Side-chain replacements in a nanobody against a DUF721 domain-containing protein

A lone tryptophan stands out among the glutamates, arginines and aliphatic side chains of a largely helical site on the target, a DUF721 domain-containing protein from the FCB group.

Target sequence: MSDKPIRLGDALRTFLEESKVGERLEEATVVPEWAERVGPRIAAVTTPLRVSRGTLLVAVRSSAWMMELRLMEREIVRRLNEGRQRGRIEKIRFVMSDDPHGKGE

Starting nanobody (VHH): QVQLQESGGGLVQPGGSLRLSCAASGFTFSDVAMRWYRQAPGEEREFVAFITSSGGRANYADSVKGRFTISRDNGKNTLYLQMNSLKPEDTAVYFCVAISLAEGDSWGQGTQVTVSS

The two are predicted to dock like this:
């Protein structure tokens, strides 16, 4: 049943930890949603890698698209966050990819 | 040419229901995620709902969550919005939107929904 009384500080810490886990889980759903949010043309030249502390890391296979994507960052962030109450993205870090399968456009 | 045509709007009493449809043509519907937006007079366009290209996941604005359901039939190239428990603040023109960030989103003409007693 009950192992011991729960101190207020312990209950608060547990609640905060569970809230952060929920936030990180919602953040992670951004990766599989990337293609759906940006459309197939951008998805074809990008690979979403991971989210950490509200920053989405995206590999880009084309230097021309790198410039375009950086100009569109604010709009992309807005689209990623539509309907997302937890795990919202604050910024995107675009990095060049040396992926030999992806020829730049 | 991408074409989106909304239908199913109308006048309904508070607490009522409506089902909006959006017929799509001019692109491969099953490849494209879709959204519903709405715009009340004098207001900016407001996000309502999003659905993935397969229909496997959906997201909603807080103001409609639990009352509205977005869905799609890729065999009929049609997007739907089931609106239940309608409130006066849901009064707006509703637009379906095909997502294409590279080419720009495509918008329908809209269908009027009016919730009034």
């Amino acid at each position: 049943m009950s192992d011991k009384p729960i101190r207020l500080g312990d209950a608060l810490r547990t609640f905060l930890e569970e809230s952060k886990v929920g936030e990180r889980l919602e953040e992670a759903t951004v990766v599989p949603e990337w293609a759906e949010r940006v459309g197939p043309r951008i998805a074809a030249v990008t690979t979403p890698l991971r989210v950490s502390r509200g920053t989405l890391l995206v590999a880009v296979r084309s230097s021309a698209w790198m410039m375009e994507l950086r100009l569109m960052e604010r709009e992309i962030v807005r689209r990623l966050n539509e309907g997302r109450q937890r795990g919202r993205i604050e910024k995107i870090r675009f990095v060049m990819s040396d992926d030999p399968h992806g020829k730049g456009e | 040419q991408v074409q989106l045509q909304e239908s199913g709007g109308g006048l309904v009493q508070p607490g009522g229901s409506l089902r909006l449809s959006c017929a799509a043509s001019g692109f491969t519907f099953s490849d494209v995620a879709m959204r519903w937006y709405r715009q009340a007079p004098g207001e900016e366009r407001e996000f309502v709902a999003f659905i993935t290209s397969s229909g496997g996941r959906a997201n909603y604005a807080d103001s409609v969550k639990g009352r509205f359901t977005i869905s799609r039939d890729n065999g009929k190239n049609t997007l739907y919005l089931q609106m239940n428990s309608l409130k006066p603040e849901d009064t707006a023109v509703y637009f379906c939107v095909a997502i294409s960030l590279a080419e720009g989103d495509s918008w329908g003409q809209g269908t009027q929904v009016t919730v009034s007693s």

All structures and binding outcomes here are computed predictions, not measurements. Numbering is sequential along each chain and follows no antibody scheme. Every replacement is in the binder, and each mutant is made from and compared with the template, the best design so far.

1. What happens to predicted affinity when A33R+S53G is introduced? Prediction: It falls sharply. In the template, A33 in CDR1 rests against target E36, and S53 in CDR2 hydrogen-bonds to that glutamate through both backbone and side chain. The mutant cannot be placed reliably on the target. Arginine's bulk, the missing hydroxyl or both may be responsible.

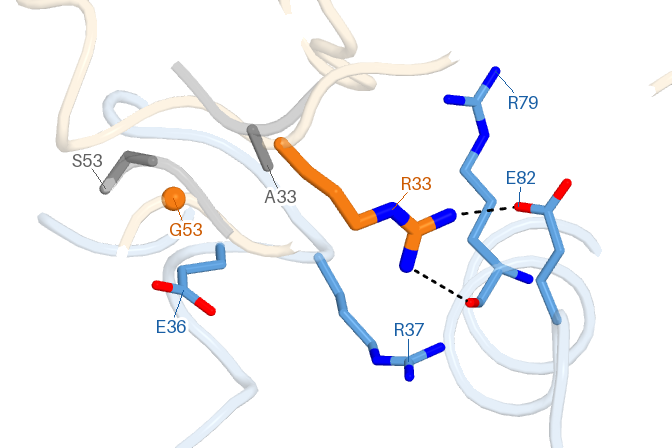
A33R+S53G with target E36, R37, R79 and E82, showing old side chains in gray, new ones in orange and target residues in blue. Each close-up shows one of several predicted models, with close polar atoms joined by dashes; the text goes by what most predictions agree on, which may be fewer bonds.

2. Is A33S tolerated without loss of modelled affinity? Prediction: Yes, affinity is about unchanged, and the template stays. Serine trades alanine's packing for a hydrogen bond to the backbone of target E36, which may only repay the cost of taking a hydroxyl out of water.

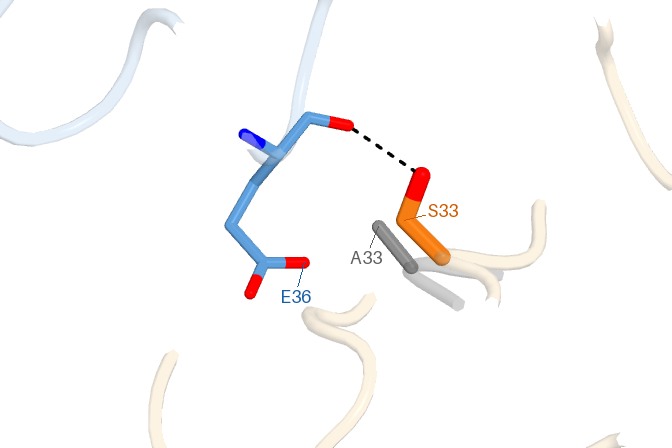
A33S beside target E36.

3. Is the target expected to be bound less tightly after R57S+A102G? Prediction: No, about equally tightly, and neither replacement is kept. CDR2 loses its salt bridge from R57 to target E33. In CDR3, A102 leaned on target R41, whereas glycine only grazes target I42, W65, E68 and M72. Neither original side chain appears essential.

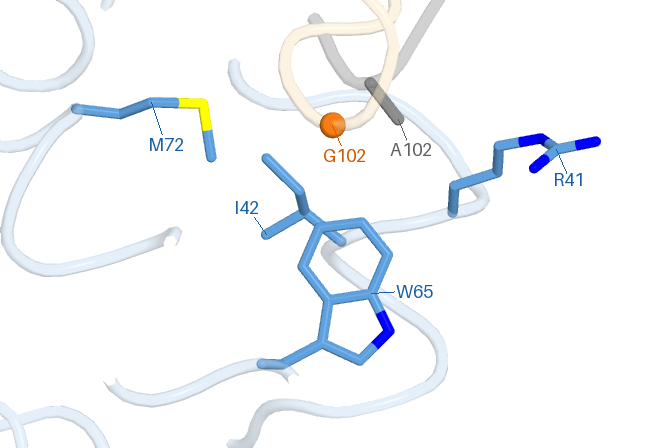
A102G with target R41, I42, W65 and M72.

4. Is the nanobody predicted to be a worse binder after F50D? Prediction: Yes, far worse. F50 in CDR2 lies against target E36 and R37, and with aspartate no dependable complex emerges. The replacement probably removes a broad packing surface while putting a negative charge near target E36.

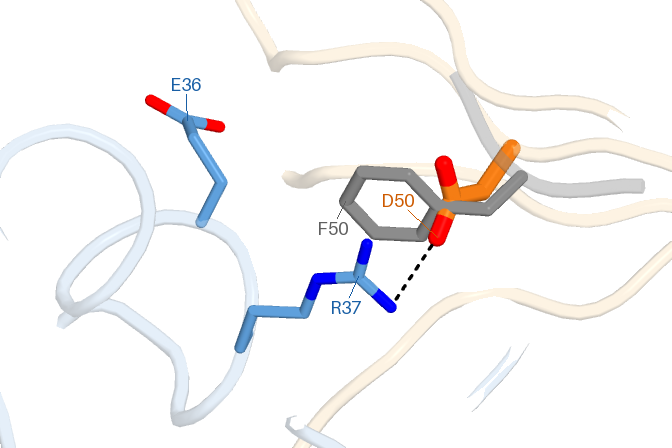
F50D with target E36 and R37.

5. Would the I99S+S100R mutant be expected to bind less well than the template? Prediction: No, it would bind better, and it becomes the template. In CDR3, I99 brushes target E36, R37 and R79, while serine brushes target G39 and R79. Position 100 makes no lasting contact before or after, and binder E103 loses its salt bridge to target R41. These contacts do not explain the gain, and neither replacement can be credited alone.

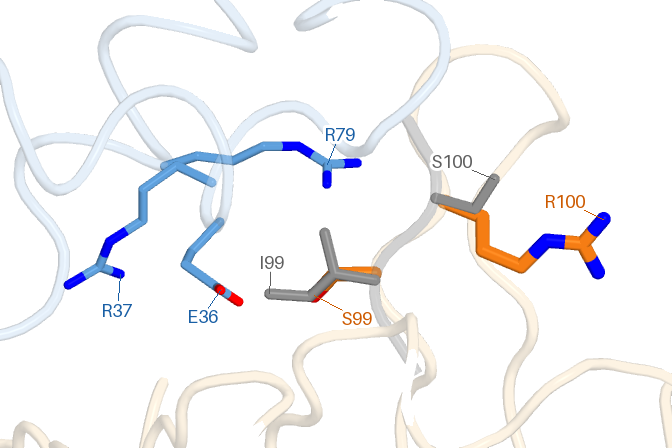
I99S+S100R with target E36, R37 and R79.

6. Is R57H likely to make the modelled binder stickier? Prediction: No, binding is likely unchanged, so R57 stays. Its packing and salt bridge with target E33 give way to a hydrogen bond. Binder R35 gains packing against target E82, while binder A102 leaves target W65. A full positive charge at position 57 again seems dispensable.

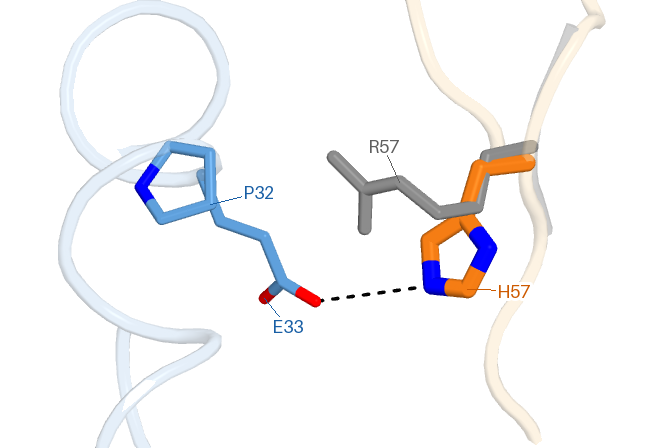
R57H with target P32 and E33.

7. How does computed affinity respond to N59K? Prediction: It rises, and the lysine is carried forward. This CDR2 position gives up a hydrogen bond to target R37 for a salt bridge to target E33 and contact with target G83, while binder R57 stops packing against that glutamate. The new charge pair plausibly outweighs these losses and the nearness of target R84.

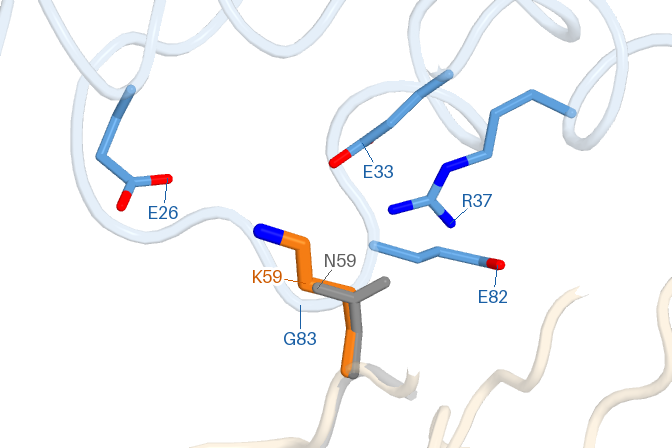
N59K with target E26, E33, R37, E82 and G83.

8. Is L101R tolerated without loss of predicted affinity? Prediction: No, much affinity is lost. L101 in CDR3 nestles among target V38, I42, M72, I76 and R79, and the mutant finds no convincing binding position. A long, positive side chain probably suits neither this mostly hydrophobic pocket nor the arginine lining it.

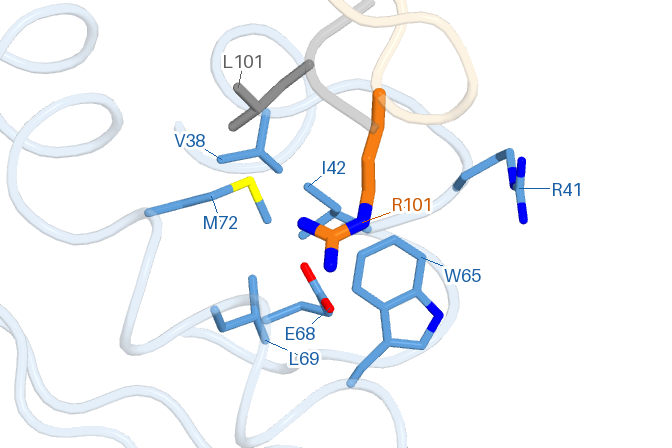
L101R laid onto the earlier design's pose, with target V38, R41, I42, W65 and M72.

9. Will the modelled grip on the target be looser after L101T? Prediction: Yes, much looser. Threonine still touches target V38, I42 and R79 and adds hydrogen bonds to the V38 backbone and R79, but it no longer reaches target M72 or I76. Polar bonds seem a poor substitute for filling the pocket.

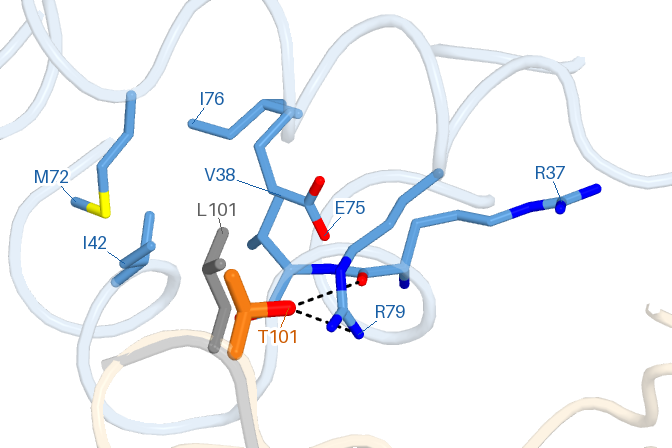
L101T with target V38, I42, M72, I76 and R79.

10. Does S99W make a worse predicted binder than the template? Prediction: Yes, much worse. Serine only skims target G39 and R79, whereas tryptophan presses against target R37 and R79. Like-charge approaches from binder R35 and D105 to target R78 and E75 also disappear. These seemingly helpful changes leave the loss unexplained, though the large ring may disturb how CDR3 sits.

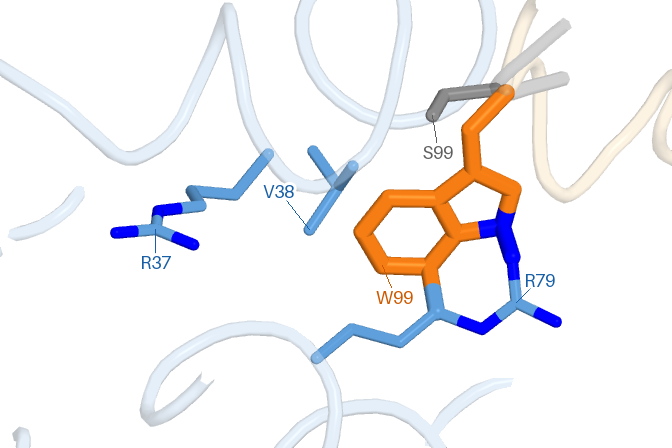
S99W with target R37, V38 and R79.

11. Would the A33G mutant be expected to bind less well? Prediction: No, it would bind better, and glycine joins the template. Position 33 now has only faint contact with target E36, but binder V32 settles against target P40, and binder L101 gains a backbone-to-backbone hydrogen bond with target V38. Removing the methyl group may let CDR1 and CDR3 sit closer to the target.

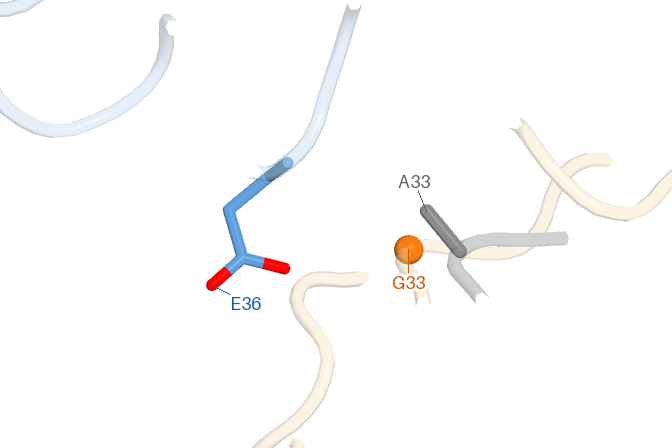
A33G beside target E36.

12. Is V32P+E103R likely to make the modelled binder stickier? Prediction: No, likely far less sticky. In the template, V32 in CDR1 meets target P40, and E103 in CDR3 again forms a salt bridge with target R41. The mutant has no trustworthy bound structure. Proline may distort CDR1, and the new arginine may repel target R41, but their effects cannot be separated.

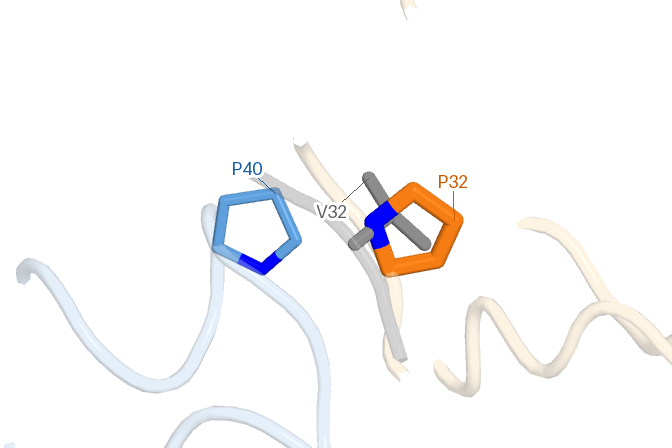
V32P beside target P40.

13. What happens to predicted affinity with L101Q? Prediction: It falls steeply. Glutamine keeps contact with target V38 and I42 and hydrogen-bonds to target R79, but loses target M72, I76 and the backbone bond to V38. Binder V32 also leaves target P40. An amide probably cannot replace leucine's hydrocarbon tip, despite their similar size.

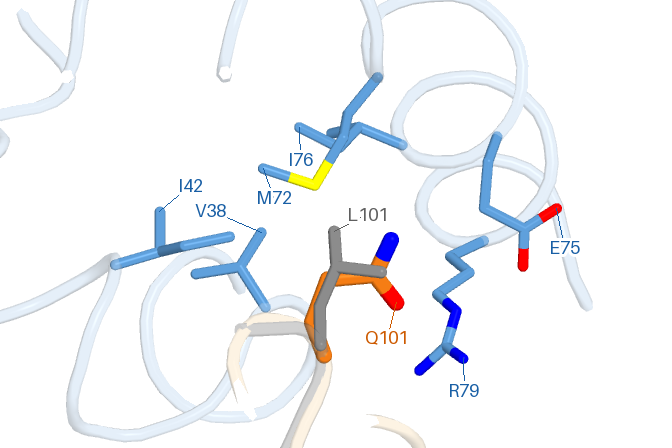
L101Q with target V38, I42, M72, I76 and R79.

14. Is G33M+R57Y tolerated without loss of computed affinity? Prediction: No, the loss is large. In the template, G33 lies lightly beside target E36 and R57 rests on target E33, while the mutant's placement is uncertain. Position 57 has accepted other residues, so crowding by methionine is the likelier cause, although neither replacement is tested alone.

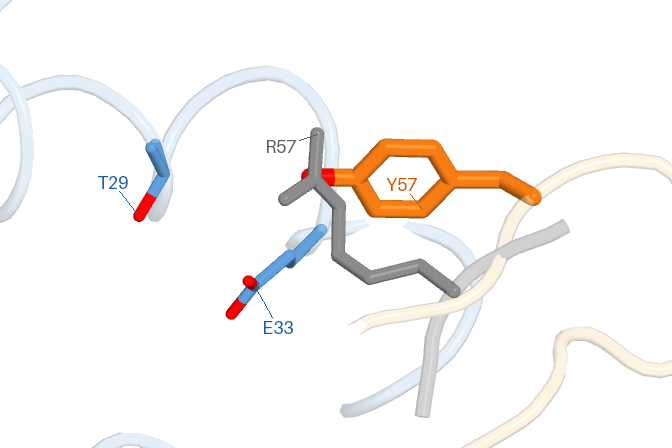
R57Y with target T29 and E33.

15. Is the target expected to be bound less tightly after R35K? Prediction: Yes, less tightly. Lysine preserves this CDR1 position's salt bridge to target E82, and binder Y60 and S99 even gain hydrogen bonds, but binder V32 parts from target P40. The contacts give no clear cause, though arginine's reach and shape may matter beyond its charge.

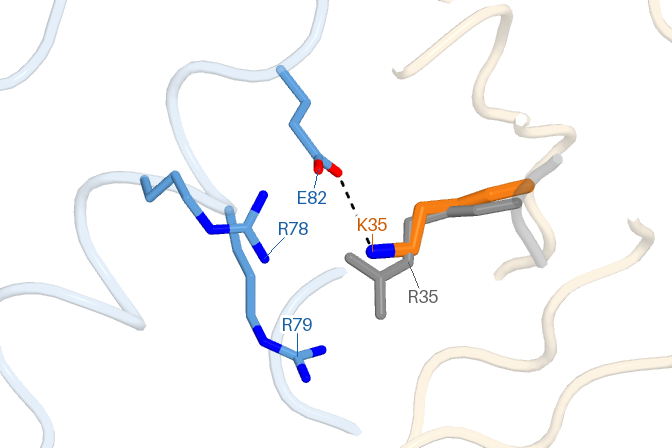
R35K with target R78, R79 and E82.

16. Is the nanobody predicted to be a worse binder after R100P+L101V? Prediction: Yes, far worse. Valine retains the backbone bond to target V38 but falls short of target M72 and I76, and binder V32 loses target P40. Position 100 only grazes the target in either form. An underfilled pocket would match the threonine result, but proline may also constrain CDR3.

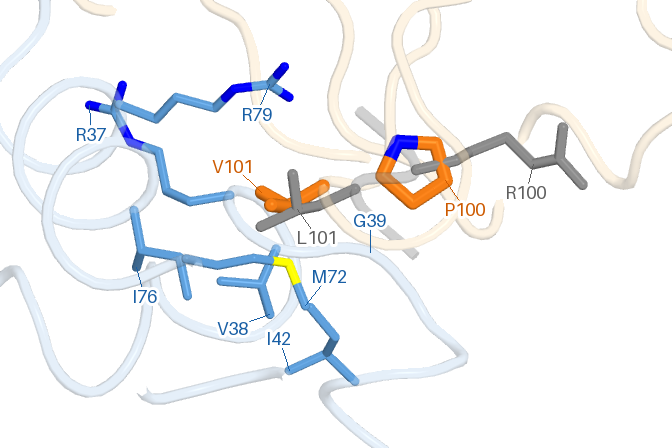
R100P+L101V with target V38, G39, I42, M72, I76 and R79.

17. Would the S53G+K59N mutant be expected to bind less well? Prediction: Yes, much less well. Glycine keeps the backbone hydrogen bond to target E36 but lacks serine's side-chain bond. Asparagine returns to target R37, giving up the salt bridge to target E33, which binder R57 takes over. Undoing N59K probably costs something, and the hydroxyl's share remains unknown.

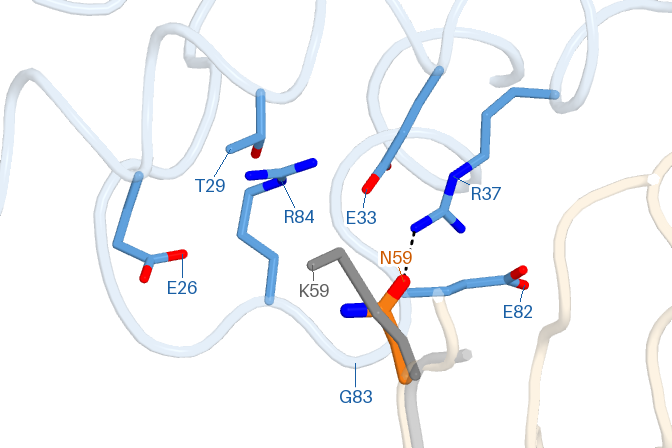
K59N with target E33, R37, G83 and R84.

18. Is K59T+S99Y likely to make the modelled binder stickier? Prediction: No, likely much less sticky. Threonine hydrogen-bonds to target R37 and the backbone of target E82, leaving binder R57 to pair with target E33. Tyrosine packs against and hydrogen-bonds to target R79, which serine only skimmed, and binder V32 loses target P40. Both the missing lysine and the aromatic bulk may contribute.

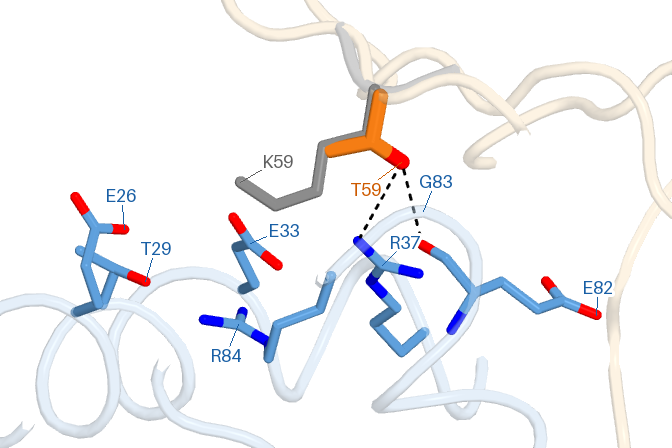
K59T with target E33, R37, E82 and G83.

The best design overall is mutant 11, which carries A33G+N59K+I99S+S100R. It is predicted to bind far better than the starting nanobody, and its interface is modelled with confidence.

Final sequence: QVQLQESGGGLVQPGGSLRLSCAASGFTFSDVGMRWYRQAPGEEREFVAFITSSGGRAKYADSVKGRFTISRDNGKNTLYLQMNSLKPEDTAVYFCVASRLAEGDSWGQGTQVTVSS

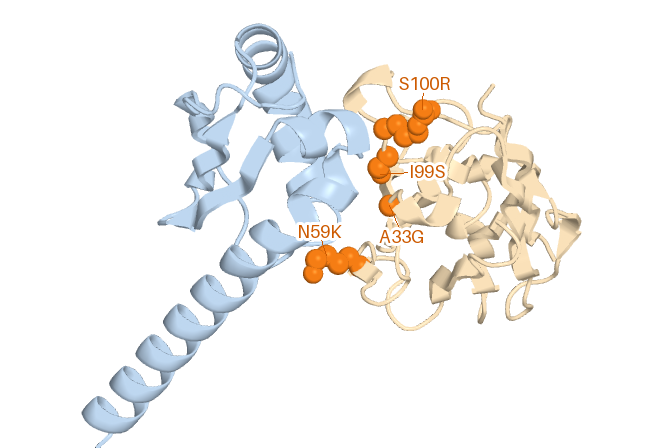
The whole final complex, with the target pale blue, the binder pale orange and side chains that differ from the start as orange spheres.

The predictions most clearly favor leucine at binder position 101, where it fills the target pocket of V38, I42, M72, I76 and R79. They also favor phenylalanine at 50 against target E36 and R37, lysine at 59 facing target E33, and arginine over lysine at 35 facing target E82. Position 33 should be small, with glycine the best of those tried. Serine at 99 and arginine at 100 are favored as a pair. Binder S53 and E103, which meet target E36 and R41, are prudent to keep although neither is tested alone, while positions 57 and 102 appear more forgiving.

The predictions argue against shorter, polar or charged residues at binder position 101, aspartate at 50, large aromatics at 99 and probably long side chains at 33. On this target, added hydrogen bonds do not appear to make up for lost hydrophobic fit.